Mutating a minibinder against a DUF1292 protein

The starting design is a 90-residue minibinder, set against a DUF1292 domain-containing protein from Bacteroidia.

Starting design: MLDEEALAEVEAMSDEEIEELVKEFEESEPESEEEKERRRDLLFAIIYRFTPKDAESRIIPGKPRMIFRGQVEAKDVPLLKVVARILKRL

Target: MEEHTDYKEFERPDGKMVRVVFELYRYEILFYYFEFKHDANSNWQSLSNKDDNGFFSYKVIDRHGNEKVESVLFPTNEELSEALEEINKRYNIISM

Backbone model:
């Protein structure tokens, strides 16, 4: 079986994480998408509407019950290129 | 390689029709190798439909150019994860 879900993670300075997720089939990338995690104890969630500066804004509830607006930077073009290079190499997708 | 007939069929379908087709494929097994190949062709055409036509390509110095299927928008990810799961099973 030559298909997998794989990913490349990138840490943000404030402890947030982003990742590029790749769906693979027979050594080929079918498509990819982006996810983020608010912190180490959070689940991965979809990155959706990117603002003009490249950020996704979302709400969290702080320990006092107050809503707080947070943001996370989408994977940059350089980070995406790095992720693609790593996945292509790992699965030998560029065979020429 | 993407099949031209499958691309045309999927292009003619509404989003709702595509969702129904994917559900049918998820809930049933192909009856023949010919049907298995038809399903595979249609599922690839669906991925193509929901990825940007200007999908990113990379030029690696000293290596052949590779073309990727593109980024999927967040709203389409649930459907396309099902598509990928069916493909992996075929």
């Amino acid at each position: 079986m030559e298909e997998h879900t794989d990913y490349k993670e990138f840490e943000r300075p404030d402890g947030k994480m982003v990742r590029v997720v790749f769906e693979l089939y027979r050594y080929e990338i079918l498509f990819y998408y982006f996810e983020f995690k608010h912190d180490a104890n959070s689940n991965w969630q979809s990155l959706s509407n990117k603002d003009d500066n490249g950020f996704f804004s979302y709400k969290v509830i702080d320990r006092h019950g107050n809503e707080k607006v947070e943001s996370v930077l989408f994977p940059t073009n350089e980070e995406l290129s790095e992720a693609l290079e790593e996945i292509n190499k790992r699965y030998n997708i560029i065979s020429m | 390689m993407l099949d031209e007939e499958a691309l045309a069929e999927v292009e003619a379908m509404s989003d709702e029709e595509i969702e129904e087709l994917v559900k049918e494929f998820e809930e049933s097994e192909p009856e023949s190798e010919e049907e298995k190949e038809r399903r595979r062709d249609l599922l690839f055409a669906i991925i193509y439909r929901f990825t940007p036509k200007d999908a990113e390509s990379r030029i690696i110095p000293g290596k052949p150019r590779m073309i990727f299927r593109g980024q999927v928008e967040a709203k389409d990810v649930p459907l396309l994860k099902v598509v990928a799961r069916i493909l992996k099973r075929l």

The binder's third and fourth helices lie against target strands bearing Tyr25, Leu30, Phe31 and Tyr33. In the loop between these helices, binder Val72 makes a backbone-to-backbone hydrogen bond with target Tyr32. All structures and binding effects here, however believable, are computed rather than measured. Each candidate is made from, and compared with, the best design so far, called the working design. Mutations are always in the binder.

1. Q: Loop residue Ile67 has no steady target contact, while Ala74 in helix 4 rests on target Ser48. What does I67S+A74G do?
A: Computed binding stays about level, and the working design stands. The pose shifts, with Ser67 grazing target Ile29 and Gly74 grazing target Leu47 and Ser48. The alanine's methyl group seems dispensable.

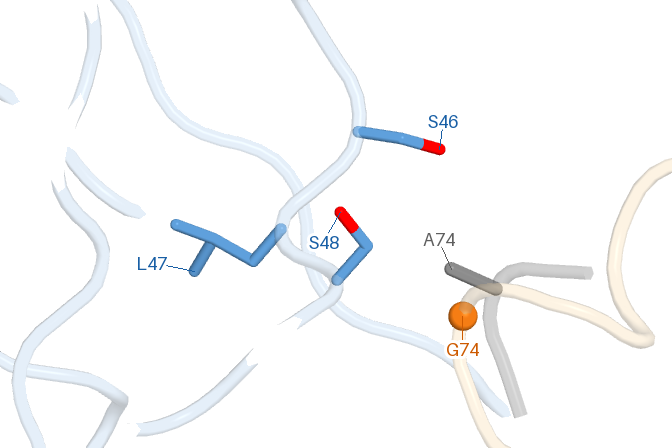
A74G beside target Ser46, Leu47 and Ser48, with the old side chain gray, the new orange and target residues blue. Throughout, dashed lines are the polar contacts of just the one model drawn; a bond that most other predictions lack is treated as absent in the text.

2. Q: Arg40 in helix 3 hydrogen-bonds to target Tyr25 but lies near the target's similarly charged Arg26, and Ala74 touches target Ser48. How does R40E+A74I fare?
A: It is expected to reduce affinity and is dropped. Glu40 keeps the hydrogen bond and forms a salt bridge with Arg26, Ile74 meets target Ser48 and Phe74, and binder Phe68 leaves target Ile29. These mostly attractive changes do not readily explain the loss.

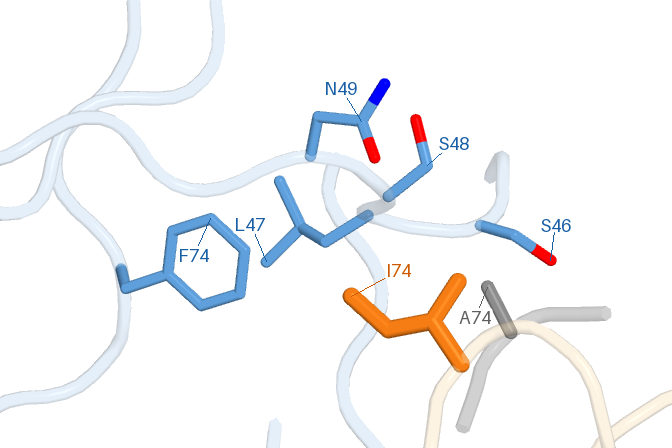
A74I with target Ser48, Phe74 and neighbors.

3. Q: Loop residue Arg58 brushes target Leu84, while Lys88 in helix 4 touches target Glu3 and forms a salt bridge with Glu23. What follows from R58E+K88L?
A: Predicted affinity hardly moves, so neither mutation is kept. In a shifted pose, Glu58 has no lasting contact and Leu88 still touches Glu3. The lysine's salt bridge appears unnecessary in this setting.

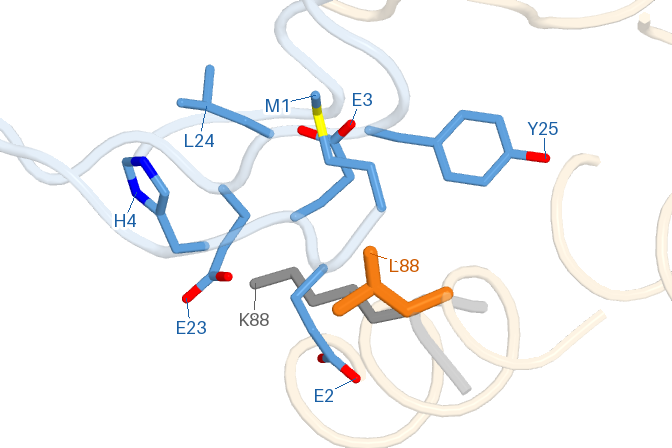
K88L near target Glu3, His4 and Glu23.

4. Q: In the loop, Phe68 lies against target Ile29 and Leu84, and Gln71 against target Tyr32 and Phe34. What happens with F68A+Q71A?
A: Computed binding goes up, and this becomes the working design. Ala68 loses steady contact, Ala71 retains both aromatic partners, and binder Ile67 settles on Ile29 as the pose shifts. Smaller side chains may let the loop seat better, though neither mutation can be credited alone.

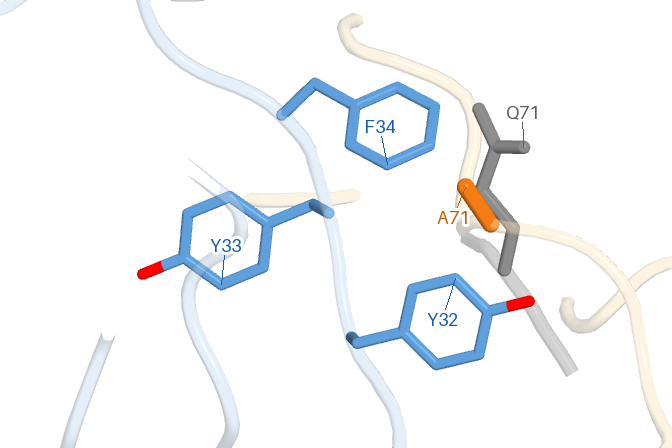
Q71A beside target Tyr32, Tyr33 and Phe34.

5. Q: Along helix 4, Val77 contacts target Tyr33, and Leu87 contacts target Tyr25 and Leu30. What is the effect of V77A+L87S?
A: It is predicted to diminish binding greatly and is discarded. No reliable pose emerges, so new contacts cannot be read. Shrinking one hydrophobic side chain and making another polar plausibly deprives the helix of its support on the strands.

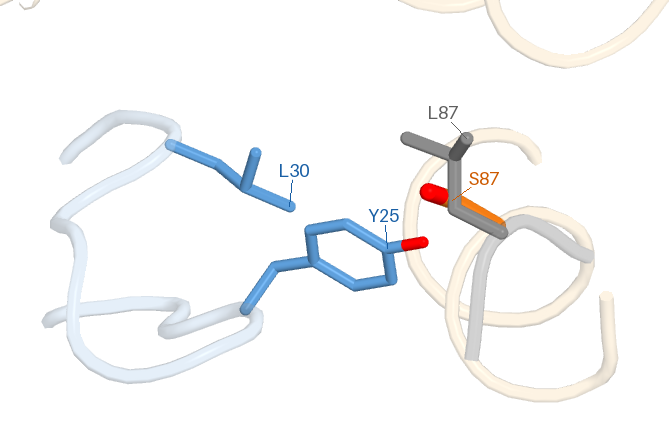
L87S laid onto the earlier design's pose, with target Tyr25 and Leu30.

6. Q: Val72 in the loop and Ala84 in helix 4 both touch target Phe31, and Val72 also bonds to the backbone of target Tyr32. What about V72Y+A84L?
A: Computed binding goes down sharply, leaving the working design in place. The binder adopts a different pose, in which neither new residue steadily touches the target. There may be too little room around Phe31 for one or both larger side chains.

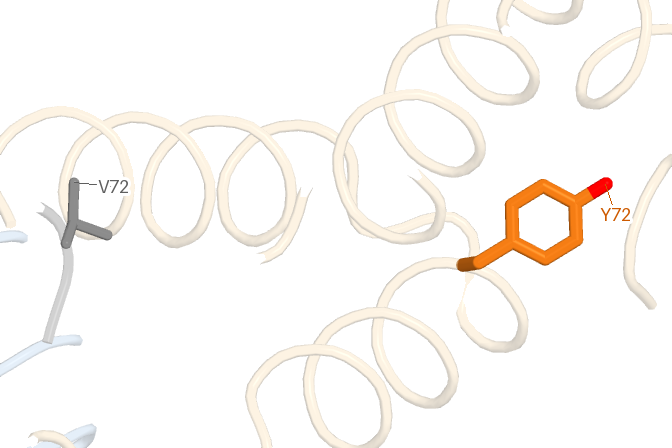
V72Y, with the old binder laid onto the new pose and no target residues drawn.

7. Q: Ile67 now rests on target Ile29 and Leu84, while Lys88 only skims target His4 and Tyr25. Where does I67S+K88R lead?
A: The pair is expected to enhance affinity and is carried forward. Ser67 just brushes target Met96. Arg88 lies against target Glu3 and His4, hydrogen-bonds to the backbones of His4 and Leu24, and forms a salt bridge with Glu23. Arginine's broad guanidinium group can engage several partners at once, which likely helps, although Ser67 may contribute too.

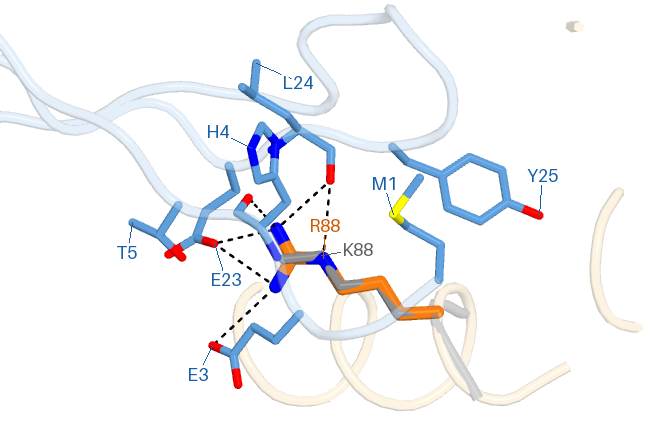
K88R among target Glu3, His4, Glu23 and Leu24.

8. Q: Leu80 in helix 4 sits on target Phe31, and Arg88 holds the network just described. How does L80I+R88S compare?
A: It is expected to reduce affinity substantially and is set aside. The pose shifts, with Ile80 still on Phe31. Ser88 touches and hydrogen-bonds to target Glu3 but lacks arginine's other partners. Serine's short reach, isoleucine's different shape or both could be responsible.

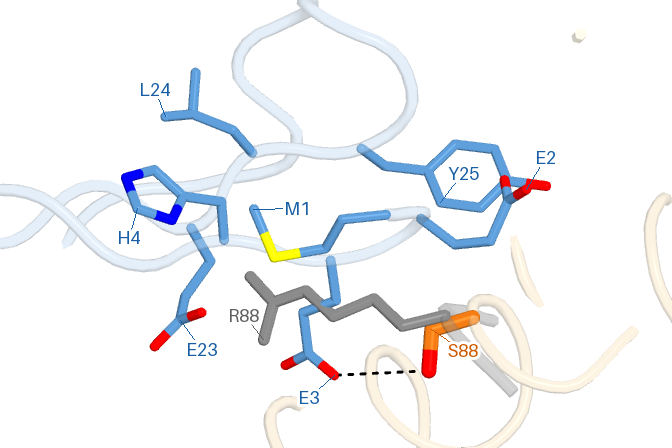
R88S with target Glu3, His4, Glu23 and Leu24.

9. Q: Loop residue Lys53 makes no persistent target contact, and Leu80 touches target Phe31. What does K53P+L80M bring?
A: Computed binding is essentially unchanged, as is the choice of working design. Pro53 also lacks steady contact, and Met80 stays on Phe31. Flexible, hydrophobic methionine apparently can stand in for leucine.

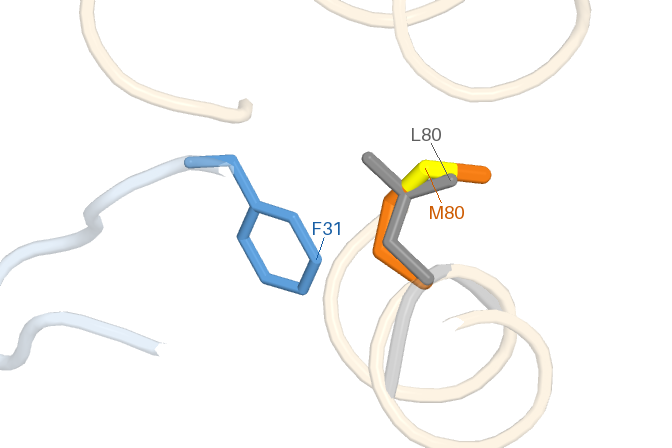
L80M beside target Phe31.

10. Q: Loop residue Arg69 makes a backbone hydrogen bond to target Tyr32, and Ala74 meets target Ser48. What comes of R69K+A74G?
A: Affinity is predicted to stay much the same, and the pair is not adopted. Lys69 preserves the hydrogen bond, as suits an interaction made through the main chain. Gly74 lightly touches the target loop from Ser46 to Ser48, again suggesting that the methyl adds little.

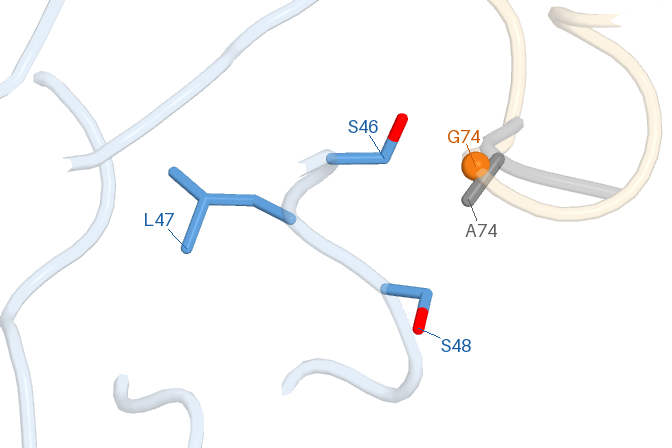
A74G near target Ser46, Leu47 and Ser48.

11. Q: Phe44 in helix 3 leans on target Tyr25 and Leu30, while loop residue Arg65 has no regular target partner. How does F44L+R65K turn out?
A: Modelled binding holds roughly steady, so the working design remains. Leu44 only grazes Leu30, Lys65 stays unengaged, and binder Arg40 gains contact with target Arg26. An aromatic ring at position 44 seems optional.

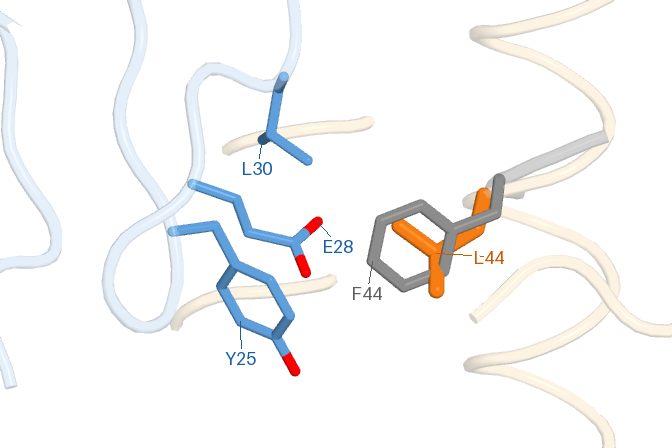
F44L with target Tyr25, Glu28 and Leu30.

12. Q: Arg40 hydrogen-bonds to target Tyr25 close to target Arg26, and loop residue Lys63 has no stable target contact. What does R40S+K63R change?
A: Expected affinity is about the same, and neither mutation is retained. Neither new residue steadily engages the target, and binder Leu87 loses contact with Tyr25. Relief of charge repulsion might offset the lost interactions.

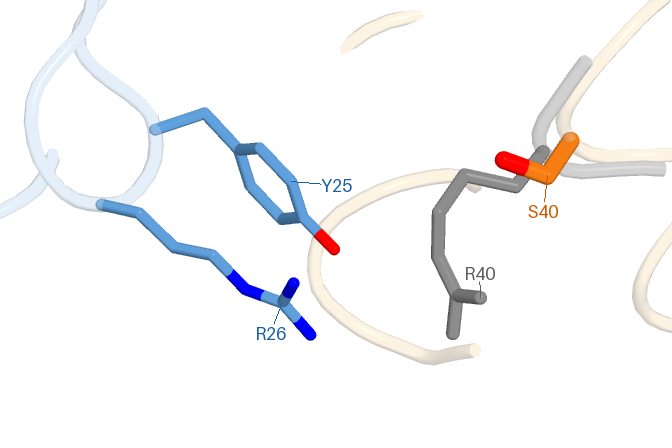
R40S beside target Tyr25 and Arg26.

13. Q: Val77 rests on target Tyr33, while Arg88 engages target Glu3, His4, Glu23 and Leu24. What results from V77W+R88I?
A: Computed binding goes down steeply, and the candidate is rejected. The binder cannot be placed with confidence. Isoleucine cannot supply arginine's polar interactions, and tryptophan may crowd Tyr33, but their effects cannot be separated.

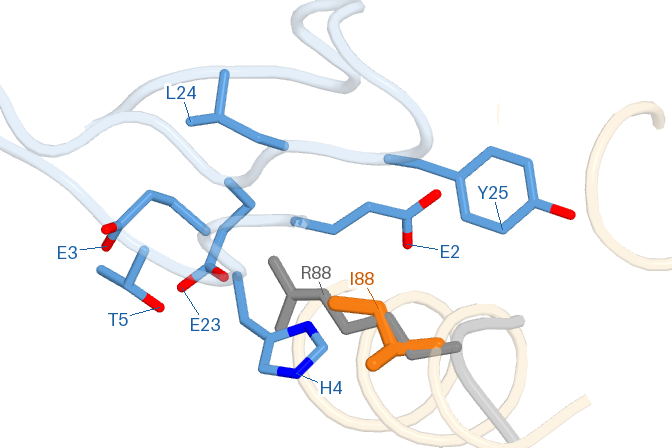
R88I with target Glu3, His4, Glu23 and Leu24.

14. Q: Ala71 touches target Tyr32 and Phe34, and Leu80 touches target Phe31. What should we expect of A71Y+L80N?
A: This pair is predicted to diminish binding severely and goes no further. Without a dependable pose, any reason is tentative. Tyrosine may be too bulky for the loop's seat, and polar asparagine may be a poor partner for a phenyl ring.

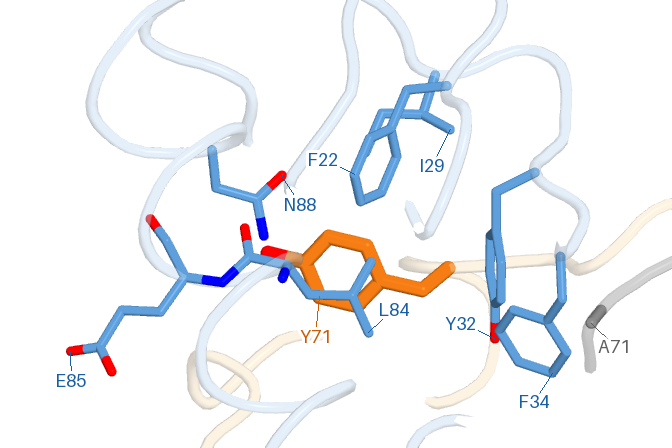
A71Y laid onto the earlier design's pose, with target Tyr32, Phe34 and surrounding residues.

15. Q: Val77 and Leu80 lie on target Tyr33 and Phe31, respectively. How does the design respond to V77L+L80R?
A: Computed binding goes down a long way, and the working design stays. Both new residues keep those partners, while binder Lys81 gains Tyr33 and binder Ala74 leaves target Ser48. Contacts alone explain little, but placing a charge in a hydrophobic patch is a likely cost, and the larger Leu77 may add to it.

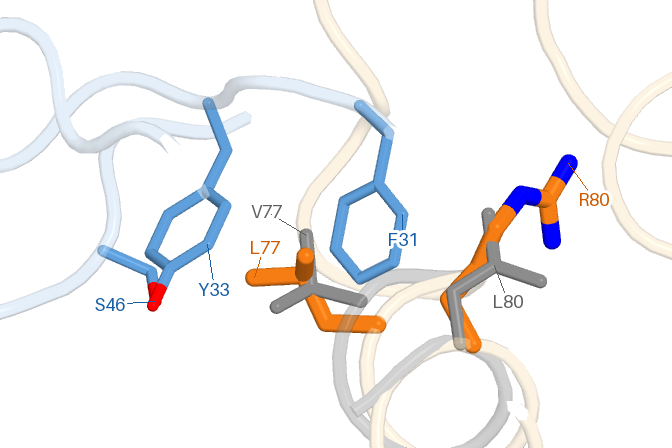
V77L+L80R with target Phe31, Tyr33 and Ser46.

16. Q: With Ala71 against target Tyr32 and Phe34, and Leu80 against target Phe31, what does A71S+L80I do?
A: It is expected to reduce affinity greatly and is not kept. Both positions retain their partners, but the pose shifts and binder Arg69 loses its backbone hydrogen bond to Tyr32. Candidate 8 shares L80I and a large predicted loss, so branching close to the backbone may fit poorly here, though L80I is never tested alone.

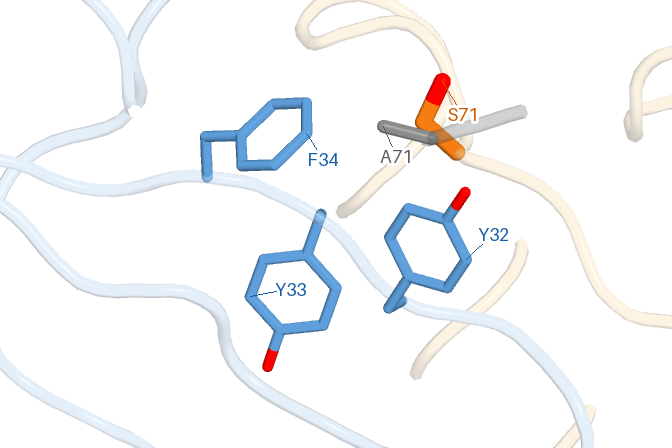
A71S beside target Tyr32, Tyr33 and Phe34.

17. Q: Phe44 contacts target Tyr25 and Leu30, while Arg58 now has no consistent target contact. What happens with F44L+R58V?
A: Predicted binding scarcely changes, and the working design is retained. Leu44 skims Leu30, Val58 reaches the target's own Leu80, and binder Arg40 touches target Arg26. The added contacts may simply matter little.

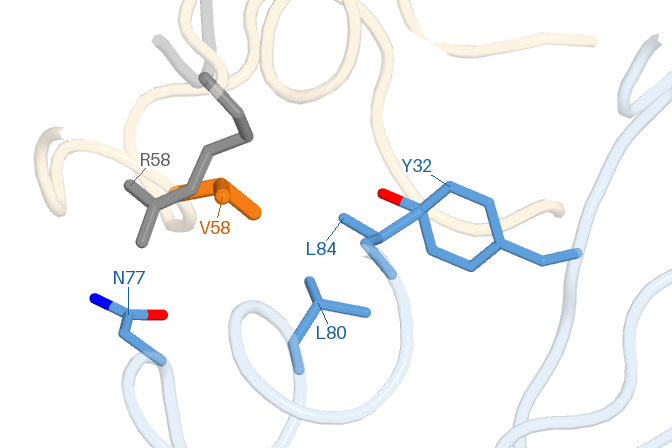
R58V, with the old binder laid onto the new pose, near target Tyr32, Asn77, Leu80 and Leu84.

The best design overall is candidate 7, carrying I67S+F68A+Q71A+K88R. Together these mutations are predicted to boost binding greatly over the start, and the interface is modelled with confidence.

Final design: MLDEEALAEVEAMSDEEIEELVKEFEESEPESEEEKERRRDLLFAIIYRFTPKDAESRIIPGKPRMSARGAVEAKDVPLLKVVARILRRL

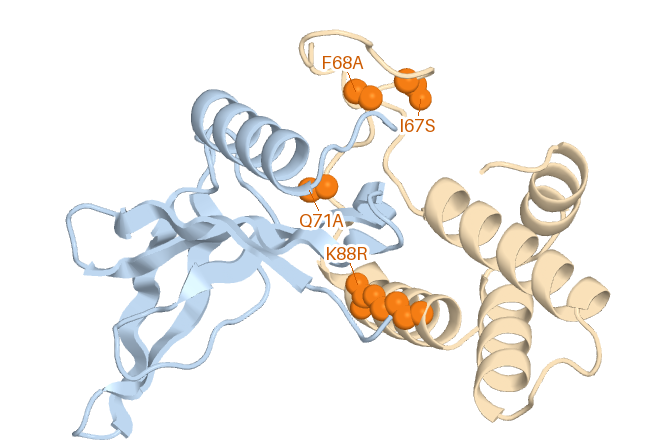
The whole final complex, with the target pale blue, the binder pale orange and side chains that differ from the start as orange spheres.

What does this target want from a binder? The predictions favor a hydrophobic face on its strands: binder Ile47, Val72, Leu80 and Ala84 around target Phe31, binder Val77 on target Tyr33, and binder Leu87 on target Tyr25 and Leu30. Position 80 accepts leucine or methionine. They also favor small residues at binder positions 67, 68 and 71, backbone hydrogen bonds from 69 and 72 to target Tyr32, and arginine at 88 to reach target Glu23 and the nearby backbone. Binder positions 40, 44 and 74 are more forgiving, tolerating serine, leucine and glycine, respectively.

Because the mutations come in pairs, individual blame is uncertain. Still, the predictions argue against combining Glu40 with Ile74, and more strongly against isoleucine, asparagine or arginine at 80, bulky replacements at 71, 72 or 84, resizing Val77, serine at 87, and trading Arg88 for serine or isoleucine.